Designing a nanobody against ribosomal silencing factor RsfS

Our target is ribosomal silencing factor RsfS from Bacteroidota: MTAEELSKIIVKGMEDKKASDIVIMDLRTVKNSMTDFFVVCSGSSNTQVEAIADAIEEEVIKTCKEKPWRTEGKNNNQWVLMDYFNVVVHIFLKDQREFYGIEELWGDAKFTYVD

Our starting nanobody, numbered sequentially rather than by an antibody scheme, is: EVQLVESGGGVVQPGRSLRLSCAASGFRIFLYVLHWVRQAPGKGLEWIGNIFGSRNPGYNPSLKSLVTISRDDSTNTLYLQMNSLRAEDTAIYYCARDSPGSLFGGGFEYWGKGTLVTVSS

The predicted pose of the binder on its target:
Amino acid sequence: MTAEELSKIIVKGMEDKKASDIVIMDLRTVKNSMTDFFVVCSGSSNTQVEAIADAIEEEVIKTCKEKPWRTEGKNNNQWVLMDYFNVVVHIFLKDQREFYGIEELWGDAKFTYVD
Amino acid sequence: EVQLVESGGGVVQPGRSLRLSCAASGFRIFLYVLHWVRQAPGKGLEWIGNIFGSRNPGYNPSLKSLVTISRDDSTNTLYLQMNSLRAEDTAIYYCARDSPGSLFGGGFEYWGKGTLVTVSS
């Protein structure tokens, strides 16, 4: 399973739970990057953020039989990070996304907007 | 399991330089904000600086000329270079990680056990 294929499967899980503002950030041309892609989205509530994370994990297990190396942020669901090594998932509570600034921090990436 | 292990402390003479290391495991350090803090005997915690992503490190203005923070993402290791050490730099030095979604200035979720630096002749 390539990182690009994994990113698409992650987007499918995001769409299944109606995540908003889905962005794929291609980091392969970013100097010294330790991953290939970020896949970023928003949920409108803490409950939806958790449901999106669970849907992503379920879809990736079903399709690729892969689990994330690490999942963090589920204690409050304001920013959930799921690390699949070649792809890193960022799920933000909608009101918090600009505040965390992940997209600006890696602004040298190539952005693909889904929706 | 998240772990942070500081090393490189010891007894050094005034005026010397010292490089501390923080080996991280259980997470990839380039994804998180990492900090150096220190605690001198009988004193509170003093923030030294942080590093996040590819941006230049941030420093406590009072220490900026004395320290350099760097990171090696391939070895998952954070560094603190200290120069021209003085007796007042004697402290336990800690590395710490912010939780996802925390900004600098909040509580740190994970800390190392620290490494002691003693500056004395």

Every structure we discuss, and every effect of a sequence change, is a computed prediction rather than a measurement.

1. We begin with Phe27Glu in the nanobody's CDR1, and predicted binding is weaker. The phenylalanine only grazes target Trp69 and Arg70, yet with glutamate the complex cannot be modelled reliably. Perhaps the ring supports the loop's shape. The starting design remains the parent sequence.

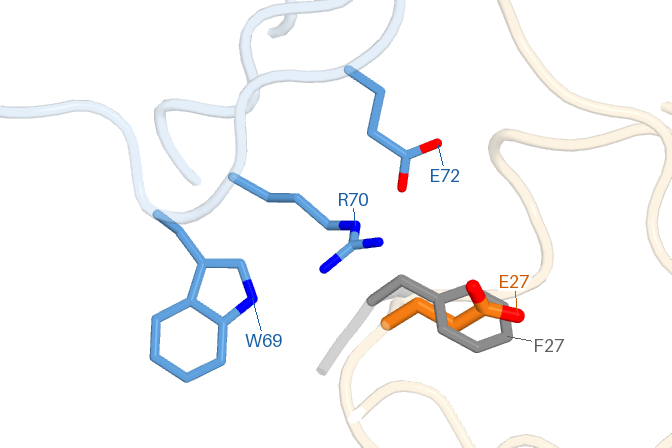
Phe27Glu is shown near target Trp69, Arg70 and Glu72, with the old side chain gray, the new one orange and target residues blue. Here and below, any dashes link polar atoms that lie close in one sampled model; only those that persist from model to model count as bonds in the text.

2. Gly101Ile, in CDR3, leaves predicted affinity about the same. Where glycine brushes target Trp79 and Tyr100, isoleucine rests against Tyr100. Losses elsewhere, including binder Leu103 against target Phe99, may offset that gain. We keep glycine.

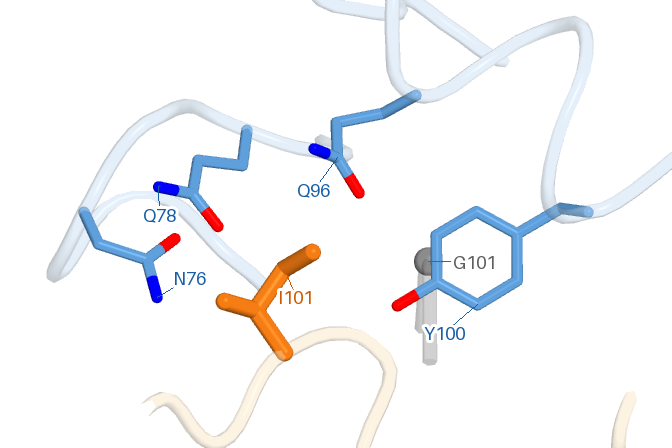
Gly101Ile appears with target Asn76, Gln78, Gln96 and Tyr100, the old binder laid onto the new pose.

3. Back in CDR1, Arg28Phe is disfavored by the calculation. The arginine forms a salt bridge with target Asp83, hydrogen-bonds to the backbone of Met34 and Phe85, and lies against Phe85. Phenylalanine cannot supply those polar bonds, which may be why this candidate has no dependable pose.

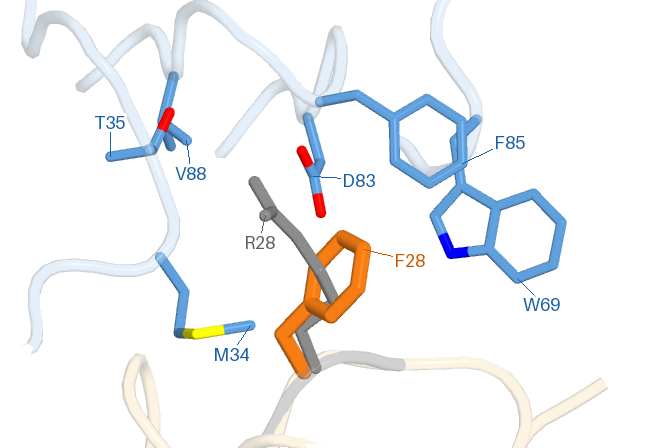
Arg28Phe is laid onto the earlier pose, near target Met34, Asp83 and Phe85.

4. This candidate combines Ile29Leu in CDR1 with Ser99Lys and Gly105Pro in CDR3, and predicted affinity rises sharply. Serine has no lasting target contact, whereas lysine lies against target Trp79 and Tyr100, and its long, positively tipped chain suits aromatic rings. Binder positions 29 and 105 make no steady contact before or after, but could influence loop shape. Elsewhere, binder Leu103 leaves target Phe99, and binder Glu109 is no longer near the like charge of target Glu72. We cannot apportion the credit, and all three replacements enter the parent sequence.

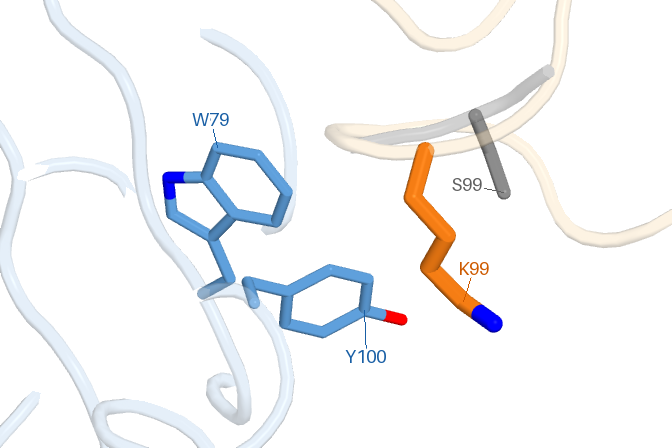
Ser99Lys is shown with target Trp79 and Tyr100.

5. Gly101Asn is predicted to diminish binding greatly. In this parent sequence, glycine skims target Glu72, Gly73 and Asn75, while asparagine just reaches Trp79. In CDR2, binder Phe52 loses target Trp79 and Ile102, and binder Ser54 loses its hydrogen bond to target Leu105, so the disturbance appears to spread between loops.

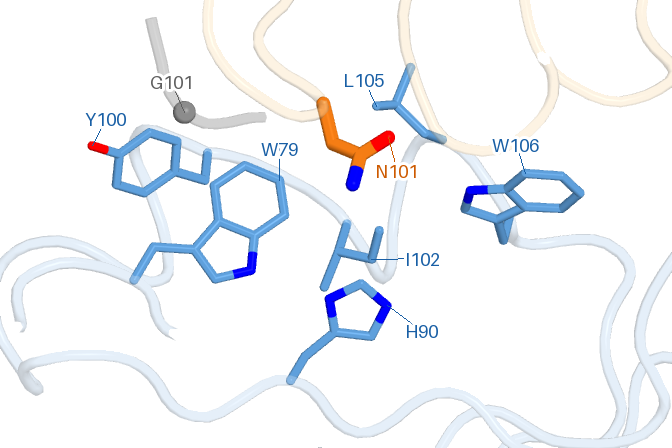
Gly101Asn appears with target Trp79, Tyr100, Ile102 and Leu105, the old binder laid onto the new pose.

6. With Gly53Val in CDR2, predicted binding is much weaker. Glycine lightly touches target Trp106, and the valine candidate cannot be placed with confidence. The position may need glycine's small size or its backbone freedom.

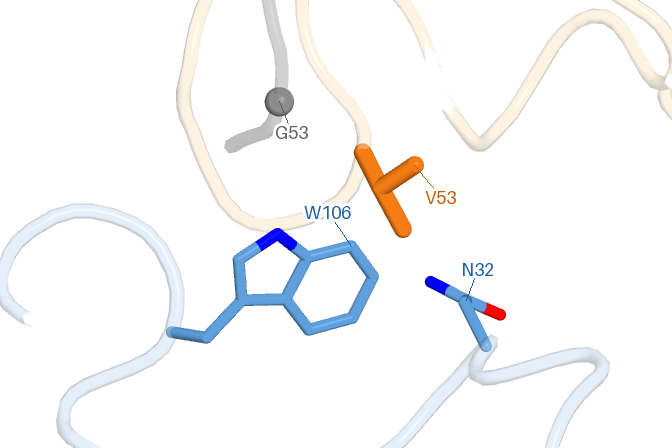
Gly53Val is shown with target Asn32 and Trp106.

7. At the same position, Gly53Ile is strongly disfavored by the calculation. Isoleucine does nestle against target Asn32 and Trp106, but the nanobody shifts. Binder Phe52 and Lys99 both lose target Trp79, and Phe52 also loses target Ile102. As with valine, a branched side chain seems not to fit the original arrangement.

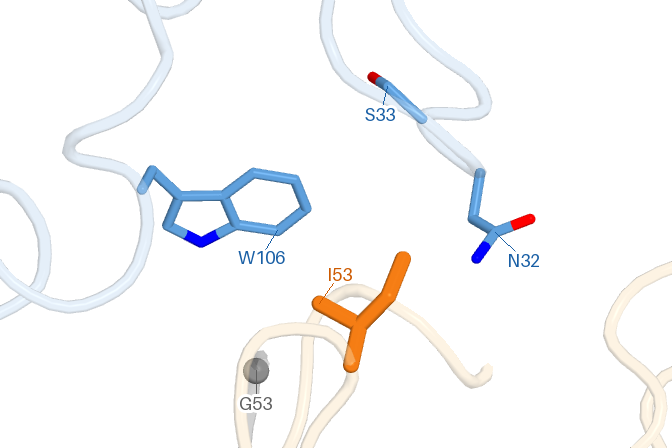
Gly53Ile is shown with target Asn32, Ser33 and Trp106.

8. Next comes Gly101Ser, and predicted affinity falls. Serine skims target Glu72, Gly73 and Asn75 just as glycine does, so the contacts do not explain the result.

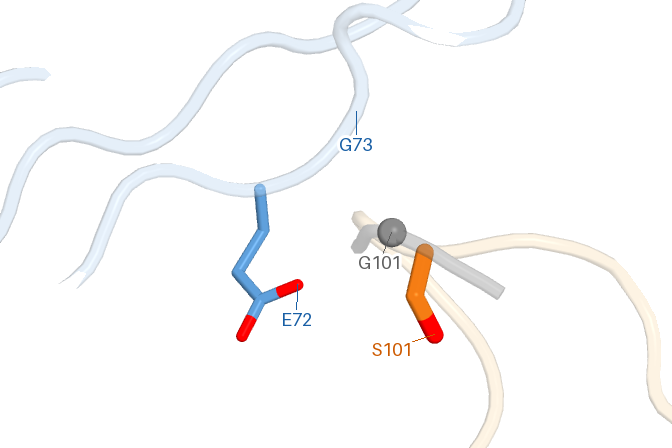
Gly101Ser is shown with target Glu72 and Gly73.

9. Together, Leu31Ile and Tyr32His in CDR1 and Gly101Asp in CDR3 are predicted to diminish binding greatly. In the parent sequence, Leu31 sits on a hydrophobic patch of target Phe38, Leu81 and Val88, while binder Tyr32 touches and hydrogen-bonds to target Glu72. The candidate yields no reliable pose. Altered packing, a lost bond or a new negative charge near Glu72 could each contribute, and we cannot separate them.

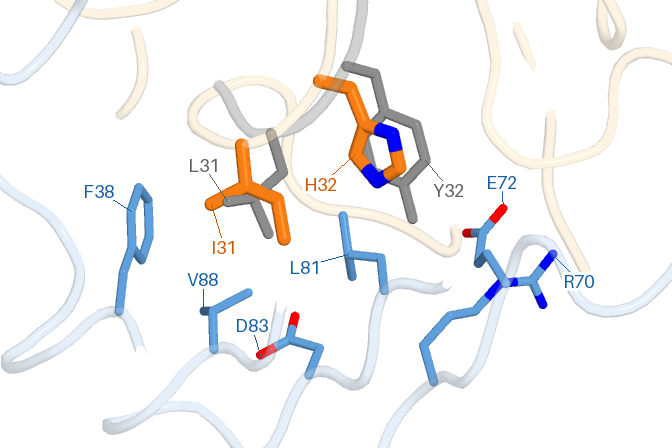
Leu31Ile and Tyr32His are shown with target Phe38, Glu72, Leu81 and Val88.

10. Pro100Leu, in CDR3, is predicted to boost binding. Proline contacts target Trp79 and Leu81, whereas leucine contacts Glu72, Gly73 and Trp79 and makes a backbone hydrogen bond to Asn76. Binder Tyr32 now reaches target Leu81, and binder Phe52 and the Gly101 backbone engage target Tyr100. Removing proline's ring may let the loop settle more closely, apparently outweighing the loss of binder Tyr32's hydrogen bond and Lys99's aromatic contacts. Leucine joins the parent sequence.

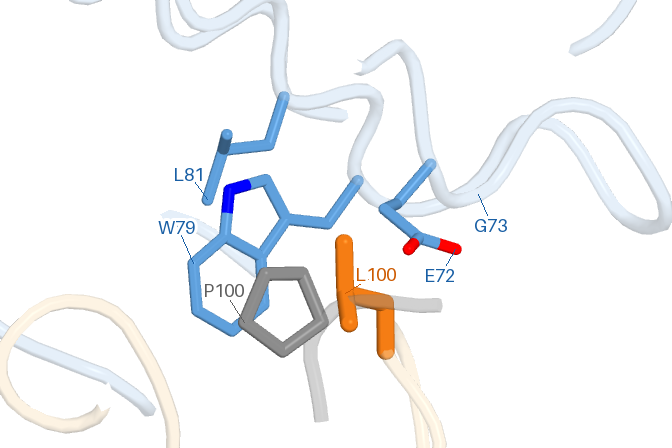
Pro100Leu is shown with target Glu72, Gly73, Trp79 and Leu81.

11. Predicted affinity falls with Phe52Tyr in CDR2. Both rings touch target Trp79, Tyr100 and Leu105, but tyrosine loses Ile102, and binder Gly101 loses its backbone bond to target Tyr100. The added hydroxyl probably sits poorly on this largely hydrophobic surface.

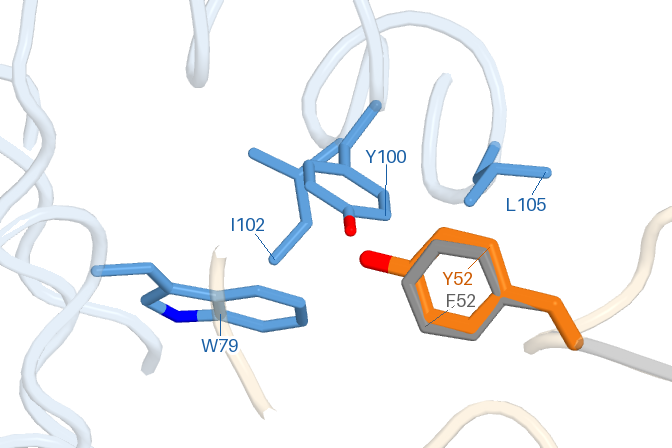
Phe52Tyr is shown with target Trp79, Tyr100, Ile102 and Leu105.

12. Leu31Val in CDR1 makes predicted binding much weaker. Valine retains target Phe38 and Leu81 but misses Val88, and binder Gly101 again loses its backbone bond. One carbon smaller, valine seems unable to span the patch.

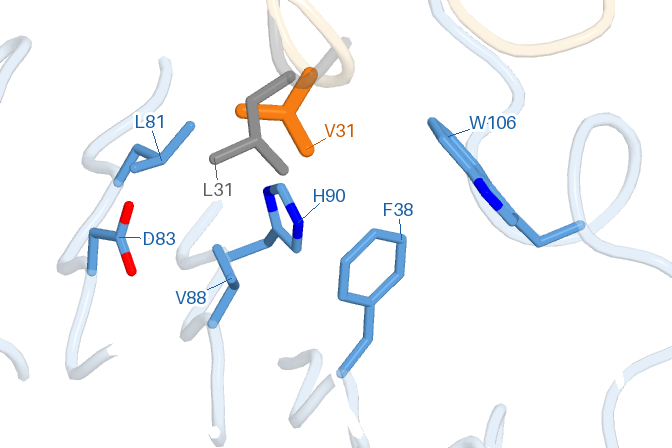
Leu31Val is shown with target Phe38, Leu81 and Val88.

13. We now combine Ser54Asn and Arg55Gly in CDR2 with Leu103Ile in CDR3, and predicted affinity falls steeply. Asparagine keeps serine's hydrogen bond to the target Leu105 backbone and adds contacts with Asn32, Leu105 and Trp106. However, glycine gives up arginine's packing against target Leu105, and isoleucine gives up leucine's against target Gln96 and Phe99. This candidate alone cannot tell us which change matters.

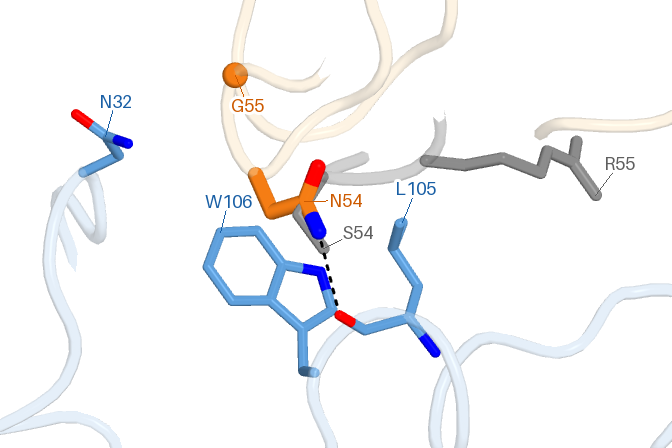
Ser54Asn and Arg55Gly are shown with target Asn32, Leu105 and Trp106.

14. Arg55Tyr is disfavored by the calculation. Both side chains lean on target Leu105, so the contacts offer no explanation, though arginine's charge or flexibility might matter.

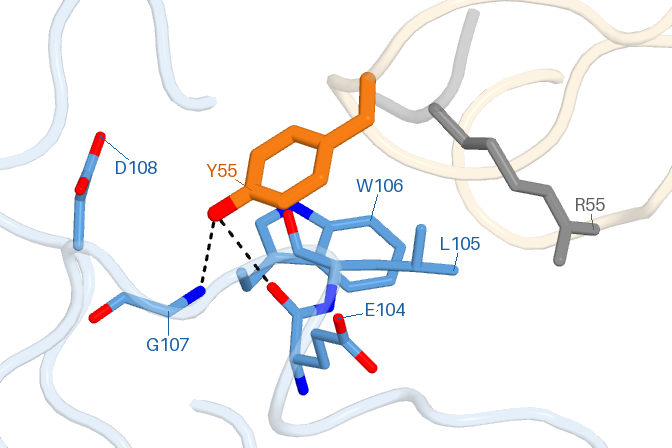
Arg55Tyr is shown with target Glu104, Leu105, Trp106 and Asp108.

15. Ser54Asn alone leaves predicted binding essentially unchanged. This time the hydrogen bond to the target Leu105 backbone gives way to glancing contact with Leu105 and Trp106, suggesting that the bond is dispensable. We keep serine.

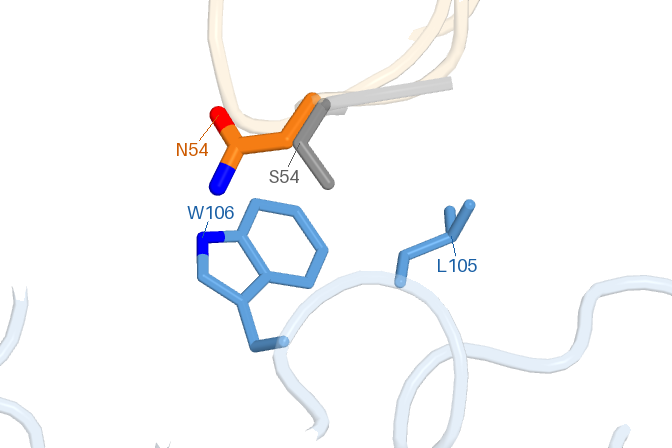
Ser54Asn is shown with target Leu105 and Trp106.

16. The combination of Phe52Tyr, Ser54Asn and Leu103Ile is strongly disfavored by the calculation. Tyrosine retains only target Leu105, asparagine trades serine's hydrogen bond for contact with target Trp106, and isoleucine has no steady partner. Binder Leu100 also loses target Gly73 and Asn76. The predicted loss exceeds that of Phe52Tyr alone, so the replacements may compound one another.

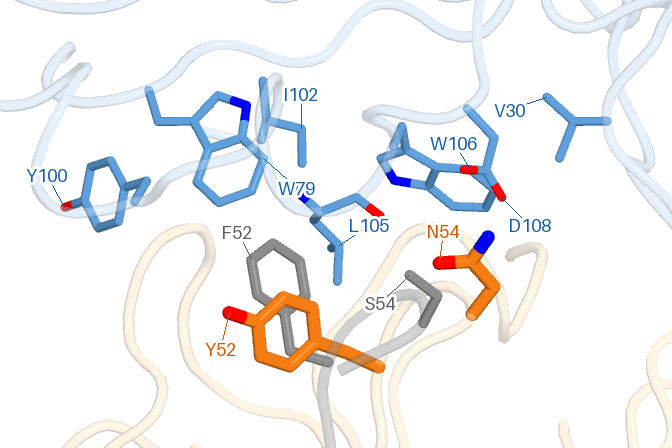
Phe52Tyr and Ser54Asn are shown with target Trp79, Tyr100, Ile102, Leu105 and Trp106.

17. With Leu103Ile alone, predicted affinity holds about level, and we keep leucine. The contacts with target Gln96 and Phe99 disappear, so they seem to contribute little. Since Ser54Asn is also neutral alone, the loss in candidate 13 probably reflects Arg55Gly or an interplay among the replacements.

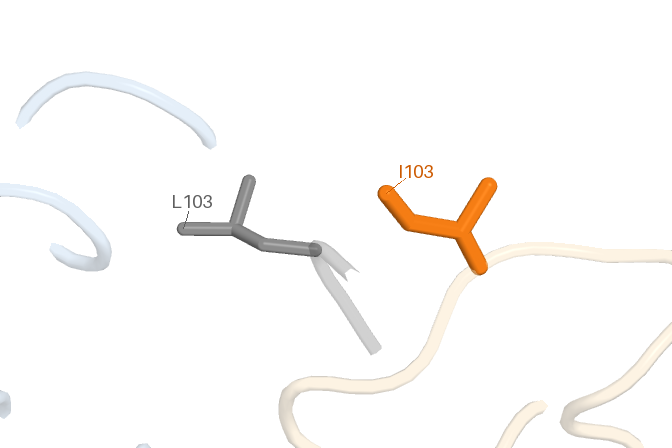
Leu103Ile is shown with the old binder laid onto the new pose and no target residue close enough to draw.

Our best design is candidate 10, which carries Ile29Leu, Ser99Lys, Pro100Leu and Gly105Pro and has much stronger predicted binding than the start. Its sequence is: EVQLVESGGGVVQPGRSLRLSCAASGFRLFLYVLHWVRQAPGKGLEWIGNIFGSRNPGYNPSLKSLVTISRDDSTNTLYLQMNSLRAEDTAIYYCARDKLGSLFPGGFEYWGKGTLVTVSS

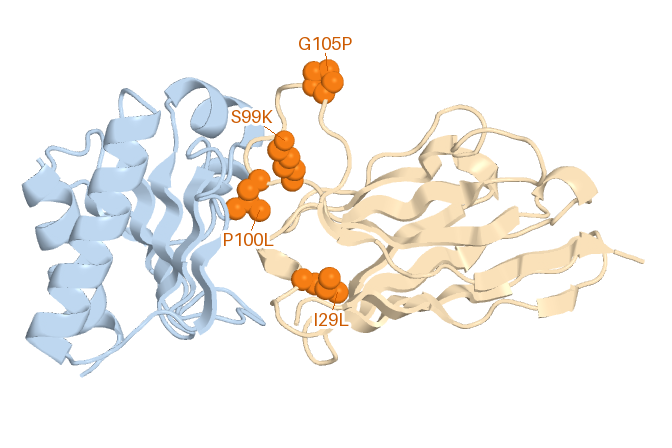
The final complex shows the target in pale blue and the binder in pale orange, with side chains changed from the start as orange spheres.

So what does this target want? In CDR1, the predictions favor arginine at binder position 28, bonding to target Asp83 and nearby backbone, and leucine at 31, spanning target Phe38, Leu81 and Val88. In CDR2, they favor phenylalanine at 52 against target Trp79, Tyr100, Ile102 and Leu105, with glycine at 53 and arginine at 55. In CDR3, they prefer leucine to proline at 100, beside target Trp79. Binder Leu29, Lys99 and Pro105 are favored as a group, while positions 54 and 103 each tolerate the single replacement tried.

The predictions argue against glutamate at binder position 27, an aromatic ring in place of arginine at 28 or 55, a shorter chain at 31, a hydroxyl at 52 and branched bulk at 53. At 101, they disfavor serine and asparagine, although isoleucine is tolerated in the starting design. They also caution against assuming that replacements harmless alone will stay harmless in combination.